Antibody Fv designs against a YCII-related protein from Spirosoma

The surface covered by the binder ran across helices, loops and a stretch of strand on the target, a YCII-related domain-containing protein from Spirosoma. It mixed charged side chains with hydrophobic patches and accessible backbone. All structures and binding changes here were computed from models of each variant's interface, not measured.

Target sequence, possibly one domain of the full protein: MQYIIHAYDHTDPDALDRRMAARPAHFTYVSQLKEKGQFLLGGALLDPAGKMIGSMLMLNMETEDQLNEYLKNDPYIVQGVWDTIDVKPFRQANV

Starting antibody Fv: VH: QVQLVESGGGLVQPGGSLRLSCAASGLDFGKYPMNWVRQAPGKGLEWVSVIYGSGSAHYADSVKGRFTISRHNSKNTLYLEMNSLRPEDTAVYYCARKEVTVYTQTWVWGQGTTVTVSS VL: DIQLTQSPSSLSASVGDRVTITCQASQDIGKKLNWYQQKPGKAPKLLIYDASNLYTGVPSRFSASGSGTDFTFTISSLQPEDIATYYCQHLFRSPSPLPTFGGGTKVEIK

Residues were numbered sequentially along each chain, not by an antibody numbering scheme. Each design was made from the template, meaning the best design so far, and compared with it. The starting Fv was the first template.

Heavy-chain K31H + Y52M gave a predicted loss of binding to the target. In the template, Lys31 in CDR-H1 hydrogen-bonded to target Asn73 and lay against Val78, while Tyr52 in CDR-H2 rested on target Arg18, Gln79 and Gly80. Histidine has less reach than lysine, and methionine lacks a flat ring, so either replacement could have loosened the fit. The variant could not be placed reliably, leaving its new contacts unknown.

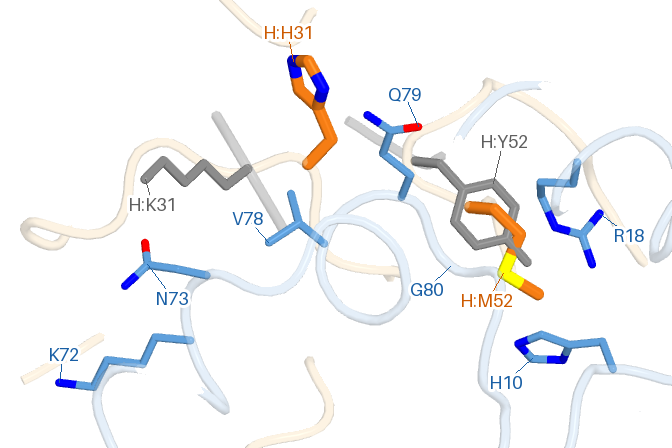
Heavy-chain K31H + Y52M near target Arg18, Asn73, Val78, Gln79 and Gly80, with old side chains gray, new ones orange and target residues blue. Here and below, any dashes link polar atoms that lie close in one sampled model; the description keeps to bonds found in a majority of the models.

With heavy-chain P33A + Y52R and light-chain L91I + F92K, the binder was predicted to grip the target worse. Heavy-chain Pro33 had sat against target Val78, and the two light-chain residues, both in CDR-L3, had only grazed target Thr84. Arginine at heavy-chain 52 may have brought a positive charge uncomfortably close to target Arg18. With several replacements and an uncertain structure, however, none could be singled out.

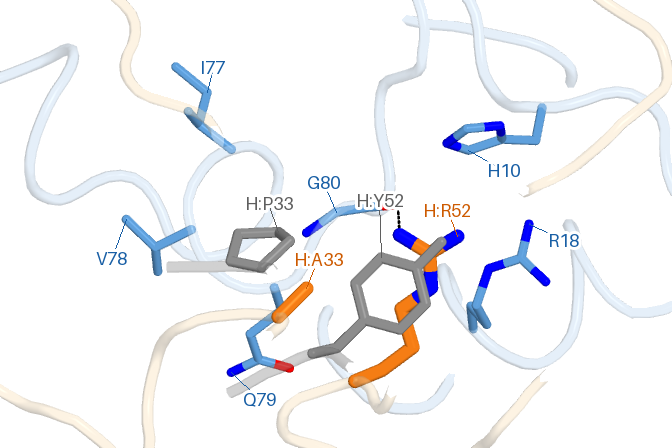
Heavy-chain P33A + Y52R near target Arg18, Val78, Gln79 and Gly80.

The light-chain P95T + P97L variant was expected to bind the target about equally, probably. In CDR-L3, Pro95 had brushed target Thr11 and Asp12, and Pro97 had leaned on Asp12. Removing prolines usually frees a loop, but any effect here did not show in the outcome. The variant's placement was unsettled, and the template was kept.

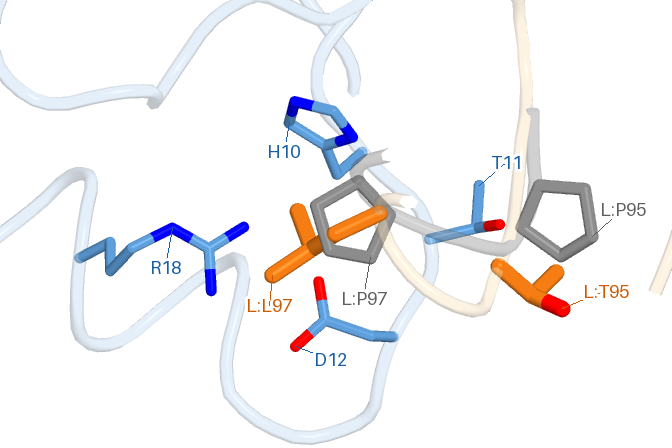
Light-chain P95T + P97L beside target His10, Thr11, Asp12 and Arg18.

With heavy-chain L27K + Y103L and light-chain K32R + S94A, modelled binding came out weaker than for the template. Heavy-chain Leu27 had no lasting target contact, but Tyr103 in CDR-H3 had hydrogen-bonded to target Glu64 and touched Pro89. Light-chain Lys32 had formed a salt bridge with target Asp86, and Ser94 had used its backbone to hydrogen-bond to target Thr11 and Asp83. Leucine cannot offer Glu64 a side-chain hydrogen bond, which was one possible cost, though no dependable structure emerged to check it.

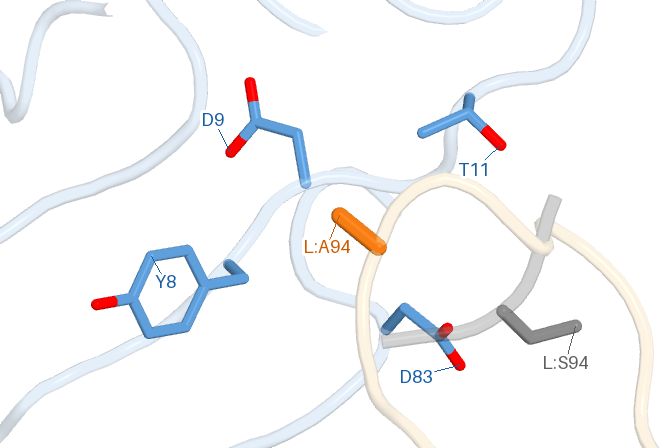
Light-chain S94A near target Tyr8, Asp9, Thr11 and Asp83, with the variant laid onto the earlier design's pose.

For the binder carrying heavy-chain K98Y and light-chain F92W, the computed association with the target was disfavored relative to the template. Heavy-chain Lys98 in CDR-H3 had hydrogen-bonded to the backbone of target Asp83, a job well suited to a flexible side chain ending in an amine. Tyrosine may have been too rigid for it, or tryptophan too bulky where light-chain Phe92 had skimmed target Thr84. The binding geometry was too uncertain to decide.

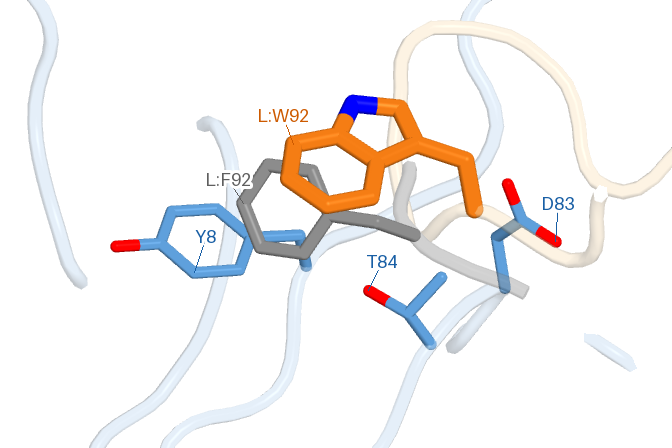
Light-chain F92W near target Tyr8, Asp83 and Thr84, with the variant laid onto the earlier design's pose.

Going by the prediction, heavy-chain Y52Q + Y103W was a loss for binding. Glutamine put a flexible, polar group where a ring had covered target Arg18 and Gly80. Tryptophan kept an aromatic side chain at heavy-chain 103 but lacked the hydroxyl that could pair with target Glu64. Either might have mattered, and the new contacts were unresolved.

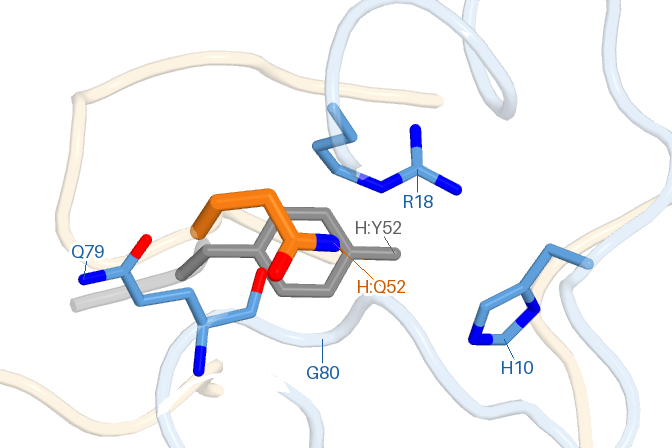
Heavy-chain Y52Q near target His10, Arg18, Gln79 and Gly80.

The predicted outcome of heavy-chain Y32F + Y52A was a loss of binding. Tyr32 in CDR-H1 had lain along target Lys72 and hydrogen-bonded to its backbone. Phenylalanine has no hydroxyl to offer such a bond, and alanine at heavy-chain 52 removed nearly the whole side chain. Both were plausible costs, but the variant had no trustworthy placement to separate them.

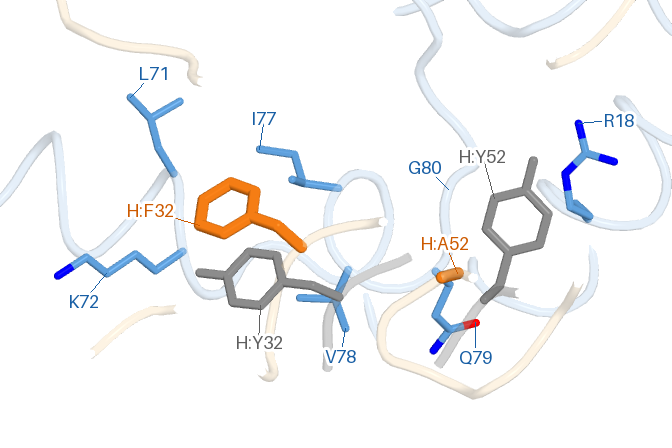
Heavy-chain Y32F + Y52A near target Arg18, Lys72, Val78, Gln79 and Gly80.

With heavy-chain Y52D alone, the binder was expected to grip the target worse. A negative charge beside target Arg18 might look attractive, but aspartate is short, costly to strip of water and unable to cover Gly80 as a ring does. Although the complex was poorly defined, this isolated replacement suggested that surface coverage mattered more here than opposite charge.

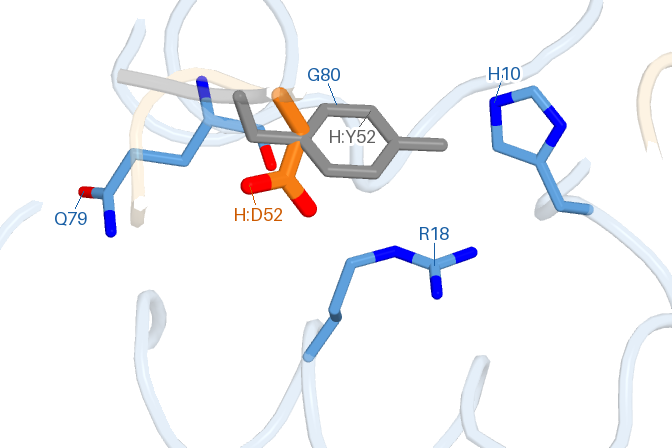
Heavy-chain Y52D near target His10, Arg18, Gln79 and Gly80.

The variant with heavy-chain K31Q + V100H + V102L and light-chain R93L was predicted to bind worse, probably. In CDR-H3, Val100 had nestled against target Leu71 and Ile85, and Val102 against Glu64 and Leu67. Light-chain Arg93 had rested on target Tyr8, and heavy-chain Lys31 had reached target Asn73. A polar histidine may have suited the hydrophobic patch poorly, but the modelling gave no firm arrangement in which to assign the loss.

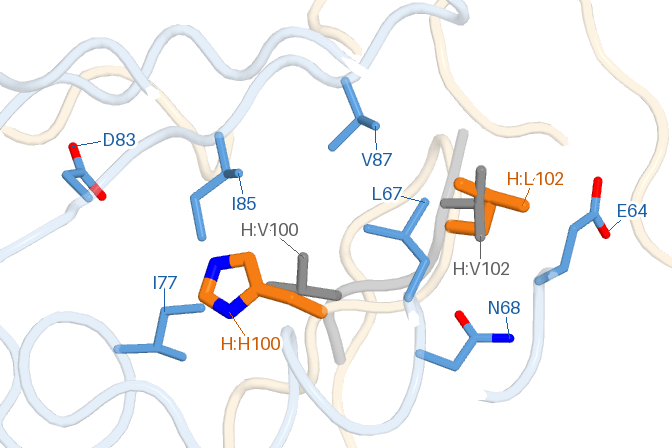
Heavy-chain V100H + V102L near target Glu64, Leu67, Asn68, Ile85 and Val87.

With heavy-chain Y52F, computed binding came out far stronger than for the template. The replacement removed only a hydroxyl. Phe52 still lay against target Arg18 and Gly80 but no longer against Gln79. Meanwhile heavy-chain Pro33 gained contact with target Gln79 and Gly80, and heavy-chain Ser56 formed a hydrogen bond to target Asp14. The tyrosine had shown no hydrogen bond to the target, so shedding its hydroxyl probably let the ring and neighboring loops seat more closely. This design became the template.

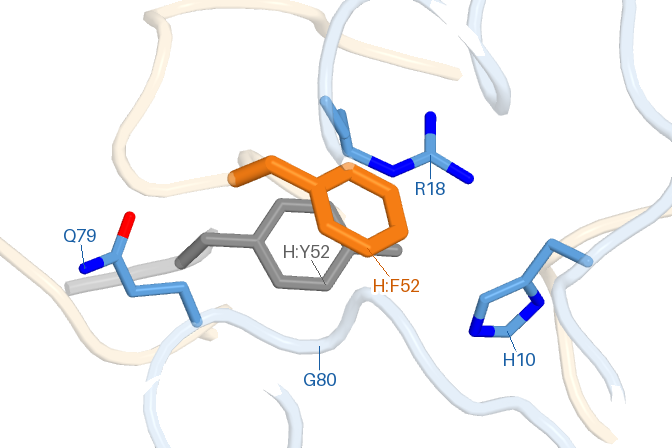
Heavy-chain Y52F near target His10, Arg18, Gln79 and Gly80.

For the binder carrying heavy-chain F52M and light-chain P97A, the predicted association was strongly disfavored relative to the template. Methionine kept heavy-chain 52 hydrophobic but gave up the flat face that had met target Arg18 and Gly80, while alanine replaced the light-chain proline touching target Asp12. The variant found no convincing position on the target. The result fitted a need for the ring, though the light-chain replacement could also have contributed.

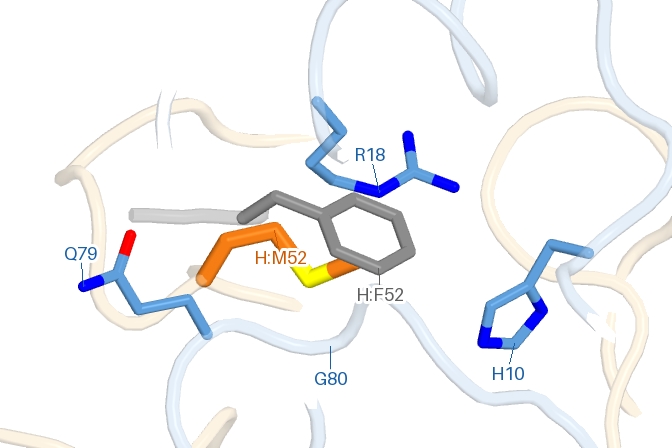
Heavy-chain F52M near target His10, Arg18, Gln79 and Gly80.

As modelled, heavy-chain K31N was a loss for binding. In this template Lys31 lay against both target Val78 and Gln79, whereas the shorter Asn31 retained only Gln79. Heavy-chain Tyr32 gained a backbone-to-backbone hydrogen bond with target Val78, but that apparently did not make up for losing the lysine's long aliphatic stem. The template stayed as it was.

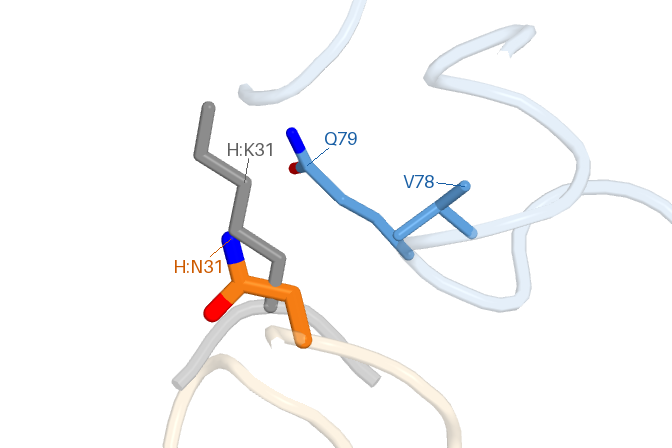
Heavy-chain K31N beside target Val78 and Gln79.

The outcome of heavy-chain V102Y + Y103R was a predicted gain in binding. Where Val102 had touched target Glu64 and Leu67, Tyr102 also reached Tyr3 and Val87, and its backbone hydrogen-bonded to Asn68. Arg103 lay against target Glu64 and replaced the former hydrogen bond with a salt bridge. Better filling and charge pairing were both plausible contributors, but they were not tested separately.

The light chain shifted its contacts too. Its Phe92 settled against target Thr84, and its Arg93 gained a backbone hydrogen bond to Asp83 while leaving Tyr8 and Asp9. Light-chain Ser94 lost a backbone hydrogen bond to target Thr11. Both replacements were carried forward.

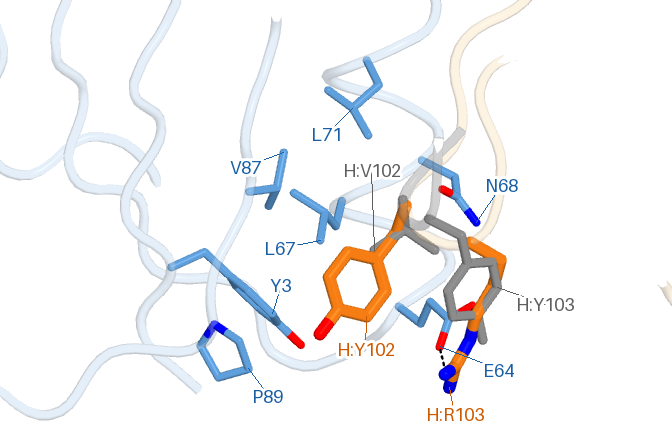
Heavy-chain V102Y + Y103R among target Tyr3, Glu64, Leu67, Asn68 and Val87.

With heavy-chain K31N + H58Y and light-chain L91R + P95A, the binder was predicted to grip the target better. In CDR-H2, His58 had touched target Asp12, whereas Tyr58 lay against Asp14 and Arg18 and hydrogen-bonded to both. A ring with a polar tip suited those charged helix residues and was the likeliest contributor, though it was never isolated. Heavy-chain Asn31, unfavorable earlier on its own, only grazed target Val78. Light-chain Arg91 made faint contact from target Asp83 to Ile85, and Ala95 merely brushed the target loop where Pro95 had made a backbone hydrogen bond to Thr11.

Elsewhere, light-chain Arg93 and Pro97 gained contact with target Thr11 and Asp12, respectively. Heavy-chain Ser56 lost its bond to target Asp14, heavy-chain Val100 left target Ile77, and the salt bridge from light-chain Lys32 to target Asp86 disappeared. The whole set entered the template.

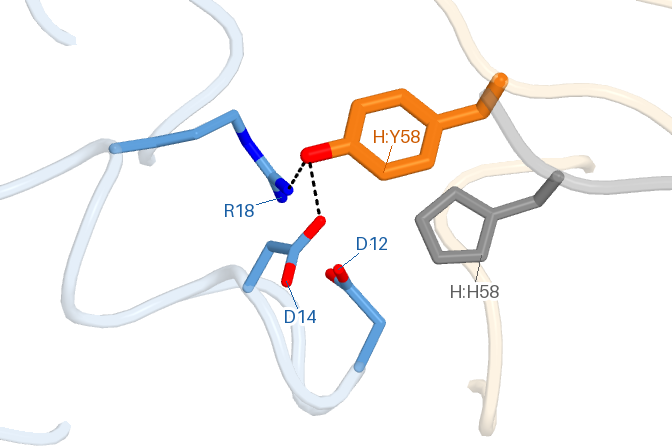
Heavy-chain H58Y near target Asp12, Asp14 and Arg18.

The variant with heavy-chain S54T and light-chain S94T was expected to bind better, probably. Light-chain Thr94 kept the backbone hydrogen bond that Ser94 made to target Thr11 in this template and added one from its side chain, perhaps because branching held the hydroxyl in position. Heavy-chain Thr54 in CDR-H2 lost the serine's contact with target Gln79 and made no persistent new one. The contacts pointed toward the light-chain replacement without proving it responsible, and both were kept.

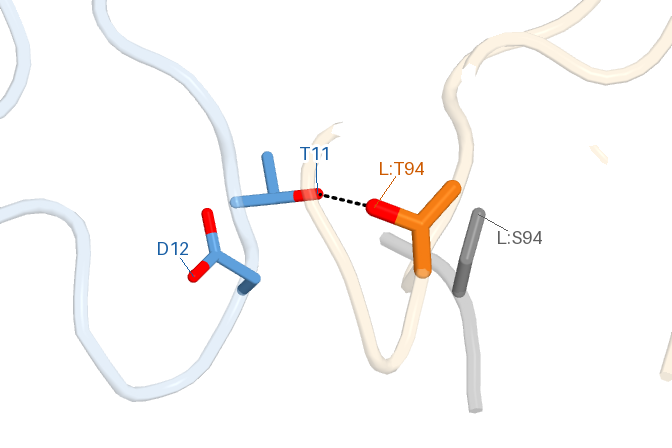
Light-chain S94T beside target Thr11 and Asp12, with the old binder laid onto the new pose.

That design was the best overall, with a confidently modelled interface and predicted binding far better than the start. It carried heavy-chain K31N + Y52F + S54T + H58Y + V102Y + Y103R and light-chain L91R + S94T + P95A.

Final sequence: VH: QVQLVESGGGLVQPGGSLRLSCAASGLDFGNYPMNWVRQAPGKGLEWVSVIFGTGSAYYADSVKGRFTISRHNSKNTLYLEMNSLRPEDTAVYYCARKEVTYRTQTWVWGQGTTVTVSS VL: DIQLTQSPSSLSASVGDRVTITCQASQDIGKKLNWYQQKPGKAPKLLIYDASNLYTGVPSRFSASGSGTDFTFTISSLQPEDIATYYCQHRFRTASPLPTFGGGTKVEIK

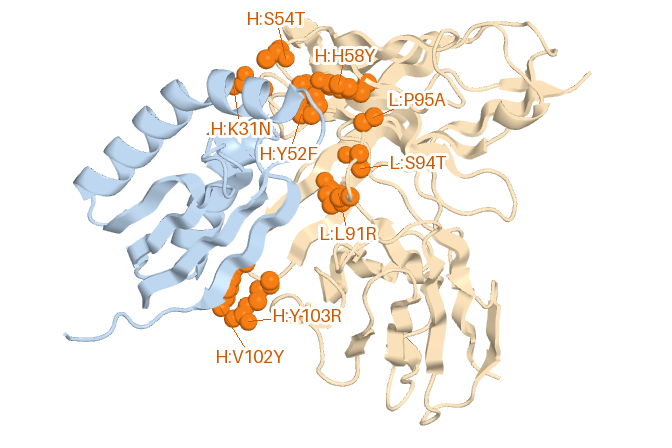
The whole final complex, with the target pale blue, the binder pale orange and side chains that differ from the start as orange spheres.

The predictions most clearly favored a flat, nonpolar ring at heavy-chain 52, where phenylalanine covered target Arg18 and Gly80. With less certain individual credit, they favored tyrosine at heavy-chain 58 for target Asp14 and Arg18, a large aromatic at heavy-chain 102 reaching target Tyr3, Leu67 and Val87, and a positive charge at heavy-chain 103 for target Glu64. On the light chain, threonine at 94 suited target Thr11.

The favored interface also retained heavy-chain Pro33 against target Gln79 and Gly80, hydrophobic Val100 against target Leu71 and Ile85, and hydrogen bonds from heavy-chain Tyr32, Lys98 and Gln105 to the target backbone. Light-chain Tyr49 bonded to target Asp86 and Lys88, light-chain Thr56 to the backbone of target Val87, and light-chain Pro97 lay against target His10, Asp12 and Arg18. The predictions argued against small, charged or flexible side chains at heavy-chain 52, and against shortening heavy-chain Lys31 to asparagine on its own. Replacing heavy-chain Tyr32, Pro33, Lys98 or Val100 also looked risky, although those positions were only changed in combinations.